Our target was a domain of human Neuralized-like protein 4 (NEURL4): TLEFLENHGKNILLSNGNRTATRVASYNQGIVVINQPLVPQLLVQVRIDFLNRQWTSSLVLGVITCAPERLNFPASACALKRAAWLLRGRGVFHNGLKICEKFGPNLDTCPEGTILGLRLDSSGGLHLHVNGVDQGVAVPDVPQPCHALVDLYGQCEQVTIVNP

Our starting design was an 83-residue helical minibinder: SKEDLAKKLIELYKKALELLEKGASEEEIRKLLEEVVKIAEELGDEYLLDFAELALEWFEDGDLDLLRYYIELALEYAEELLE

Structure prediction before any mutation:
């Protein structure tokens, strides 16, 4: 069963059998990680449950390649260098650098109810799904094993893992 | 004004880079980075605030290469906001 790991950002409260993450303070310290590594054909999906439009930026999605159970998470996913590939706004980021200017929709404008999905293809390519629609390969060759990561950043105050 | 605050934030980051290159005292650099946090809070842009708090964290951890790297990313972002 897919759940968020108990090791998470300091401002996160887990509920709903650890399938719902809520950021209960501030705009950051909201990193959560899915408890199972991505394997080919596993689709990890989260629904945006609650946004606070006071902020202008929103959630970050991605993968990390280090073992997440004891990782000391930084305040935001943007501080995860070599271990992470991140989808932020319209861009794709690795090692703090934007490696793709424009991929998929602008995550900062996704409304409540949006379902965002991550999966690896058989070649190690990372795909983003938006409301069930595959947006293509965001990152062509992600090292394995890796885990899906959500940073409940800025606007995004609650997400829930949903079944495909 | 928000434009004036963003310009001051850019100026302080550039000063911080100069101080790091010169090997200036930790206290002087810390004071600069703390002022950047205050300005970012006033601006209300969460990425500017995030970058500012991360910079102070990297500085306190002694990871000066990461500090320099993220200051340059923050400058790039801040300059885009002024455009």
């Amino acid at each position: 069963t897919l759940e968020f790991l108990e090791n998470h950002g300091k401002n996160i409260l887990l509920s709903n059998g650890n399938r719902t993450a809520t950021r209960v303070a501030s705009y950051n310290q909201g990193i959560v990680v899915i408890n199972q590594p991505l394997v080919p054909q596993l689709l990890v999906q989260v629904r945006i449950d609650f946004l606070n439009r006071q902020w202008t930026s929103s959630l970050v999605l991605g993968v990390i390649t280090c073992a997440p159970e004891r990782l000391n998470f930084p305040a935001s996913a943007c501080a995860l260098k070599r271990a992470a590939w991140l989808l932020r706004g319209r861009g794709v980021f690795h090692n703090g650098l934007k490696i793709c200017e424009k991929f998929g929709p602008n995550l900062d404008t996704c409304p409540e109810g949006t379902i965002l999905g991550l999966r690896l293809d058989s070649s190690g390519g990372l795909h983003l799904h938006v409301n069930g629609v595959d947006q293509g390969v965001a990152v062509p060759d992600v090292p394995q094993p890796c885990h899906a990561l959500v940073d409940l950043y800025g606007q995004c105050e609650q997400v829930t893992i949903v079944n495909p | 004004s928000k434009e004036d605050l963003a310009k001051k934030l850019i100026e302080l980051y550039k000063k911080a880079l100069e101080l790091l290159e010169k090997g200036a005292s930790e206290e002087e650099i810390r004071k600069l980075l703390e002022e950047v946090v205050k300005i970012a809070e006033e601006l209300g842009d969460e990425y500017l605030l995030d970058f500012a708090e991360l910079a102070l964290e990297w500085f306190e951890d002694g990871d000066l290469d990461l500090l320099r790297y993220y200051i340059e990313l923050a400058l790039e972002y801040a300059e885009e906001l002024l455009e």

Let's begin with the site, which consisted mostly of loops. The target offered aromatic Tyr27, Trp55 and Tyr153, small helical residues Cys78 and Ala79, hydrophobic Leu97, and charged Lys81, Arg88, Lys98 and Glu101. Bear in mind that every structure and binding effect here was computed, not measured, and may be mistaken.

## Step 1

According to the structural model, Leu20Val/Glu53Lys/Leu66Trp/Tyr69Glu left binding as poor as in the parent sequence, meaning the best design so far. Neither could be placed reliably on the target.

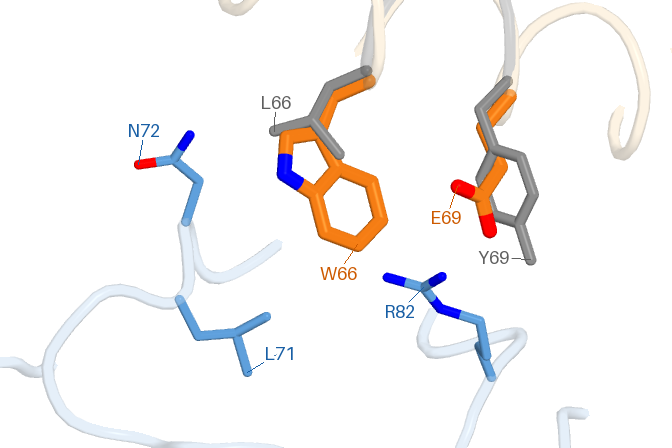
Tyr69Glu and Leu66Trp near target Leu71, Asn72 and Arg82, with the old binder overlaid on the new pose (old side chains gray, new orange, target blue). Here and below, any dashes link polar atoms that lie close in one sampled model; some don't hold up in repeat predictions, and the text doesn't count them.

## Step 2

The Glu46Leu/Leu49Ile/Glu83Lys variant was predicted to bind just as poorly as the parent sequence. Its position remained uncertain, so we had no contacts to interpret.

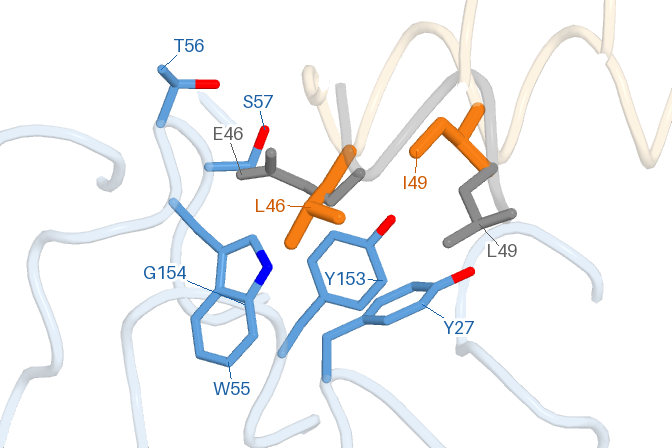
Glu46Leu and Leu49Ile near target Tyr27, Trp55 and Tyr153.

## Step 3

It seemed that Leu66Trp/Tyr69Glu/Tyr77Leu, all in helix 4, left predicted affinity where it was. Again no convincing complex emerged, and the starting design stayed.

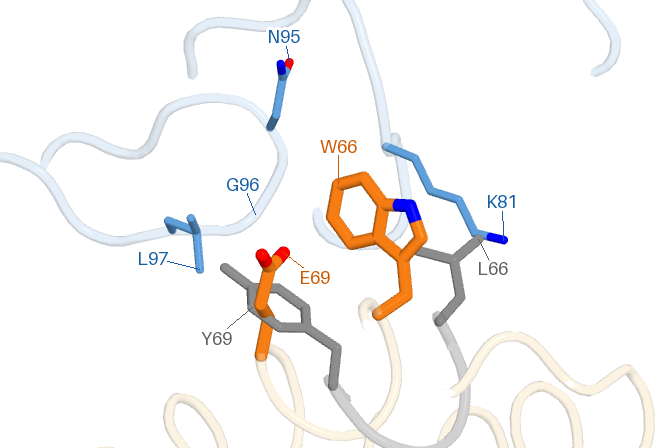
Tyr69Glu and Leu66Trp near target Lys81, Asn95 and Leu97.

## Step 4

After Glu46Leu/Phe51Tyr/Asp61Arg/Glu76Leu, the binder was expected to bind far more tightly, and it became the parent sequence. Consider helix 3. Leu46 nestled against target Tyr27, Trp55 and Tyr153, while its backbone hydrogen-bonded to Thr56 and Tyr153. Binder Tyr51 rested on target Cys78 and hydrogen-bonded to Arg88.

Leucine plausibly suited that aromatic patch better than charged glutamate, and tyrosine supplied a hydroxyl that phenylalanine lacked. Binder Arg61 made no lasting contact, and Leu76, on helix 4, only grazed target Leu97. Still, all four arrived together, so we cannot credit any one.

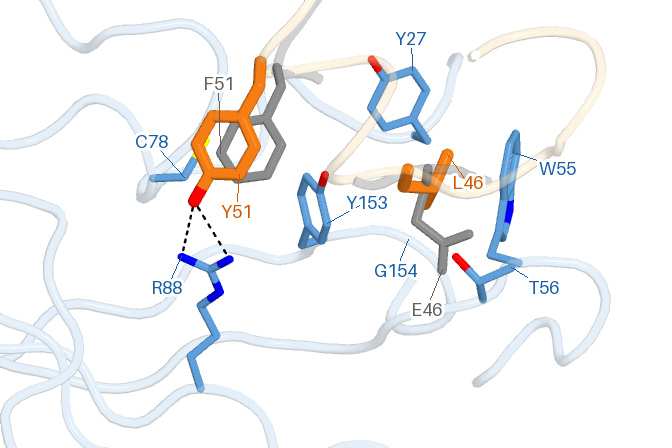
Glu46Leu and Phe51Tyr near target Tyr27, Trp55, Cys78, Arg88 and Tyr153.

## Step 5

In this model, Asp50Leu appeared to leave the binder far worse at binding, and it was discarded. From helix 3, Asp50 had hydrogen-bonded to target Tyr27, Ser76 and Tyr153 and lain against Cys78. With leucine, the binder no longer docked reliably, probably because a hydrocarbon side chain cannot accept hydrogen bonds from those hydroxyls.

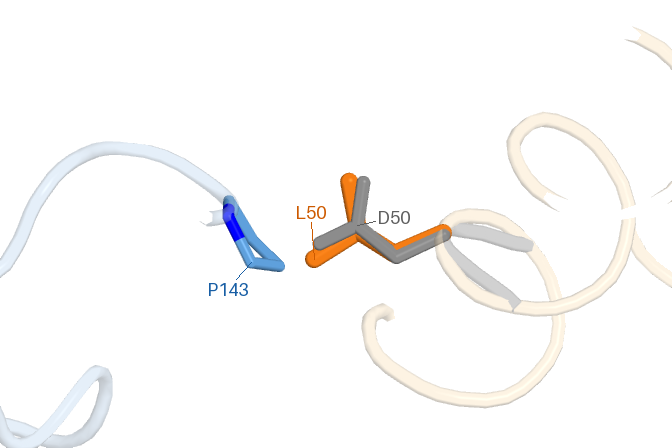
Asp50Leu near target Pro143, with the old binder overlaid on the new pose.

## Step 6

According to the structural model, Leu20Val/Leu43Ser/Trp58Glu increased binding, and all three were kept. These positions, in helices 1, 2 and 3, had no persistent target contact before or after. Elsewhere, binder Glu53 gained a hydrogen bond to target Tyr27, while Asp50 lost its own, along with its packing against target Cys78. The binder's Leu46 backbone also lost its bond to target Tyr153. These contacts did not explain the gain.

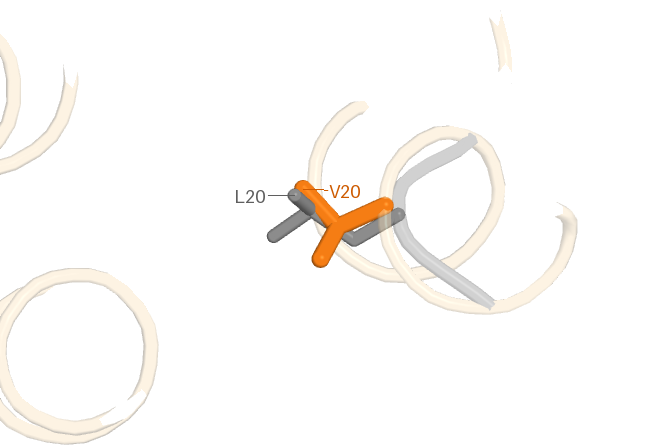
Leu20Val, with the old binder overlaid on the new pose and no target residue close enough to draw.

## Step 7

For Leu49Ile/Leu66Asp, computed binding was about as strong as for the parent sequence, which stayed. On helix 4, Leu66 had only brushed target Lys81, whereas Asp66 formed a salt bridge with it. On helix 3, Ile49 gave up most of leucine's contact with target Tyr27. Perhaps gain and loss cancelled, though other contacts shifted too.

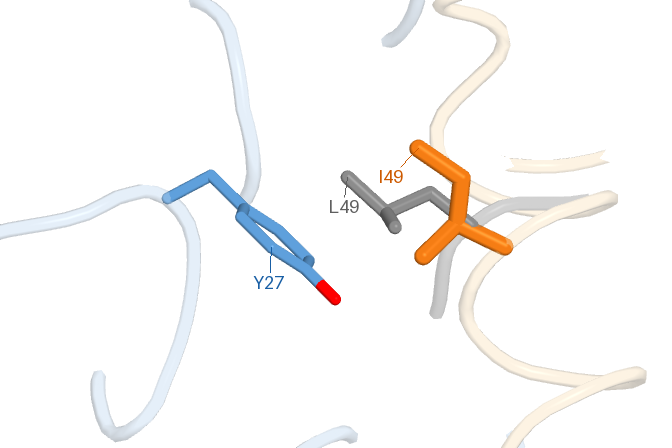
Leu49Ile beside target Tyr27.

## Step 8

It seemed that Glu42Lys/Glu53Gln/Leu66Asp left modelled affinity roughly unchanged, so none was kept. Binder position 42 stayed off the interface, Gln53 preserved glutamate's hydrogen bond to target Tyr27, and Asp66 again paired with target Lys81. Notice that a new salt bridge did not guarantee improvement.

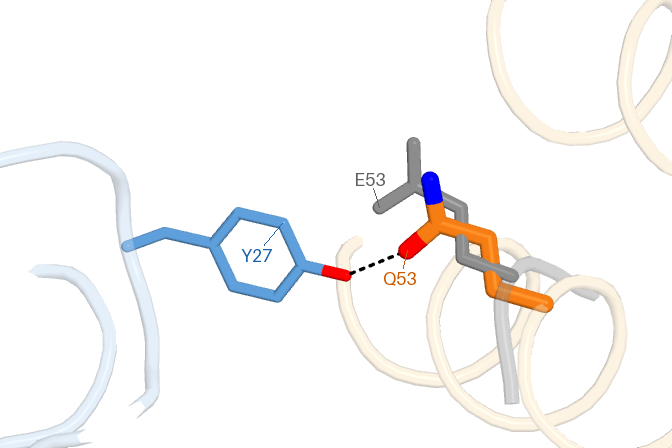
Glu53Gln beside target Tyr27.

## Step 9

After Glu41Lys/Glu42Lys/Glu72Lys, the binder was expected to bind much as before. These charge reversals, in helices 2 and 4, involved no stable target contact. Contacts gained elsewhere, including binder Leu73 against target Leu97, brought no evident benefit, and the parent sequence stood.

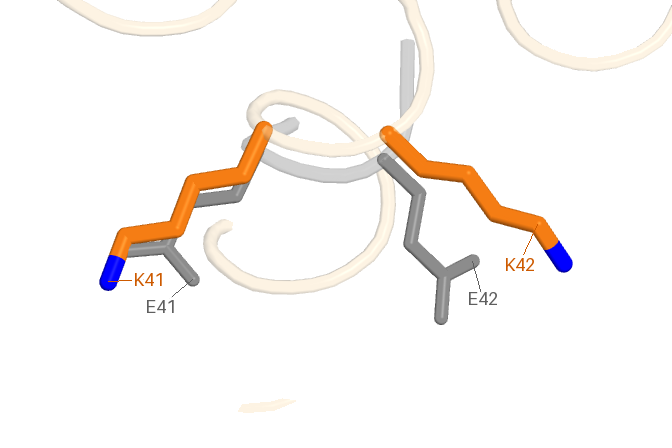
Glu41Lys and Glu42Lys, with no target residue close enough to draw.

## Step 10

In this model, Leu49Ile alone appeared to make binding worse, and it was dropped. Both side chains lay against target Tyr27, but neighbouring binder Asp50 lost its packing against target Tyr153, even as other contacts formed. Isoleucine branches nearer the backbone and may have fitted this stretch of helix less comfortably.

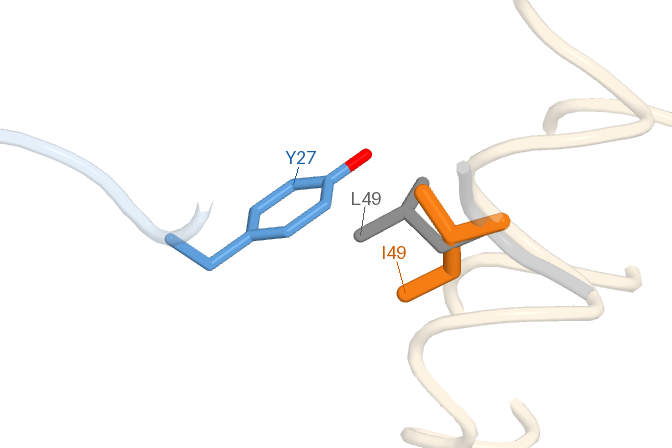
Leu49Ile next to target Tyr27.

## Step 11

According to the structural model, Glu53Lys/Leu66Asp/Glu72Lys increased binding, giving us a new parent sequence. Binder Asp66 made its salt bridge to target Lys81. Position 53, on helix 3, traded its hydrogen bond to target Tyr27 for a glancing touch, and Lys72 now just reached target Leu97.

The binder's Leu46 and Asp50 also recovered the contacts lost in step 6. But that recovery and the salt bridge had both appeared in steps 7 and 8 without a gain. The lysines may therefore have contributed, although the contacts did not show how.

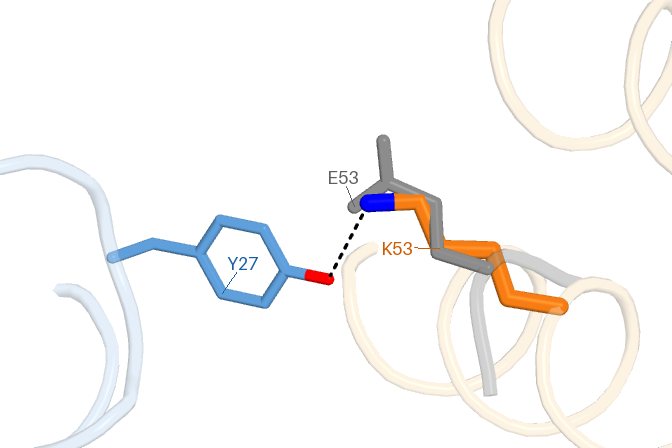
Glu53Lys beside target Tyr27.

## Step 12

The Glu80Lys variant was predicted to bind slightly less strongly than the parent sequence and was set aside. On helix 4, Glu80 had formed a salt bridge with target Lys98 while sitting near like-charged Glu101. Lysine paired with Glu101 instead, and binder Tyr47 gained a hydrogen bond to target Arg88. The original pairing was perhaps worth a little more.

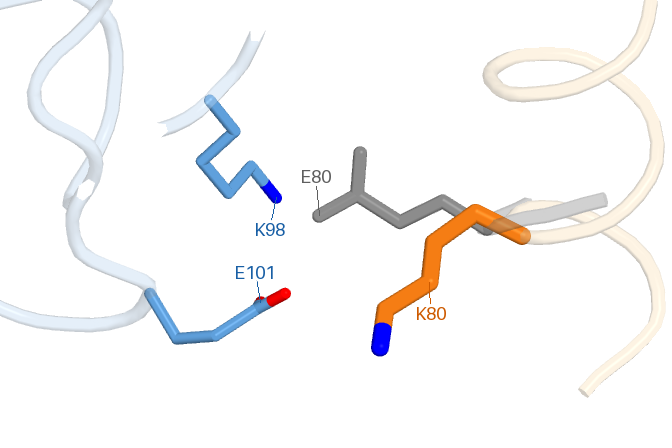
Glu80Lys near target Lys98 and Glu101.

## Step 13

It seemed that Glu42Lys/Leu49Ile/Glu79Lys left predicted affinity about where it was, and the parent sequence stayed. Binder positions 42 and 79 did not engage the target, while Ile49 loosened the contact with target Tyr27. Any cost of isoleucine apparently depended on the surrounding sequence.

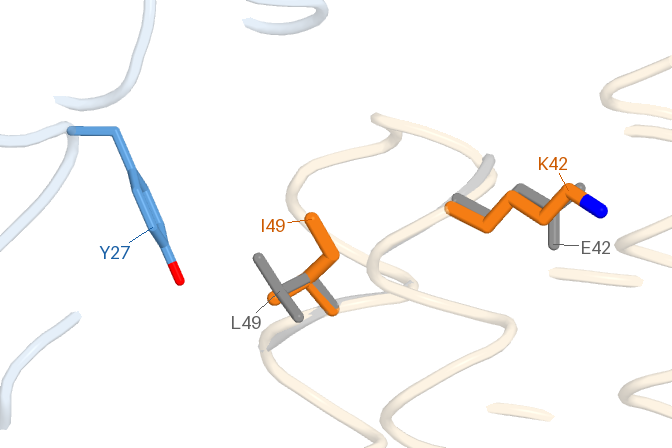
Leu49Ile and Glu42Lys, with target Tyr27.

## Step 14

After Asp66Glu/Tyr70Trp, the binder was expected to bind about as before, and neither mutation was kept. Both helix 4 positions held their roles: Glu66 paired with target Lys81, and Trp70 covered target Ala79. Binder Tyr47 gained a hydrogen bond to target Arg88, while binder Asp50 and Tyr51 lost their packing against target Cys78. Larger side chains of similar chemistry seemed tolerated.

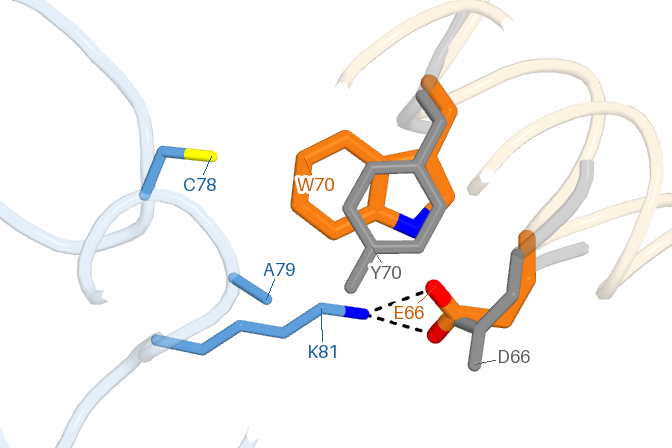
Tyr70Trp and Asp66Glu near target Cys78, Ala79 and Lys81.

## What the predictions favored

The best design came from step 11, also carried the mutations of steps 4 and 6, and was predicted to bind far better than the start: SKEDLAKKLIELYKKALELVEKGASEEEIRKLLEEVVKIAEESGDLYLLDYAKLALEEFERGDLDDLRYYIKLALLYAEELLE

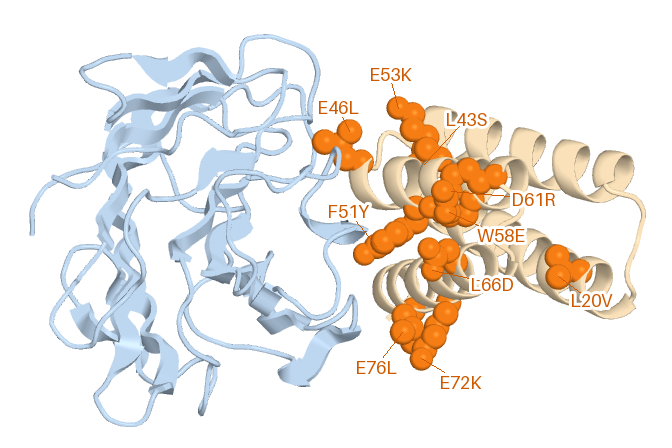
The whole final complex, with the target pale blue, the binder pale orange and side chains that differ from the start as orange spheres.

So what did this target want? The predictions favored an interface centred on binder helix 3. Hydrophobic Leu46 filled the target's aromatic patch, Leu49 met Tyr27, and Leu54 met Ala79, while binder Tyr47 and Tyr51 engaged target Cys78 and Arg88. The clearest single preference was for binder Asp50 among the target's hydroxyls.

On helix 4, they favored acidic side chains at 66 and, mildly, 80, facing target Lys81 and Lys98. Binder Tyr69 lay along target Lys81, an aromatic ring at 70 covered Ala79, and Leu73 met target Gly96 and Leu97, though none of these three was tested alone.

Above all, the predictions argued against leucine at 50. They also counselled caution with isoleucine at 49 and, more weakly, lysine at 80.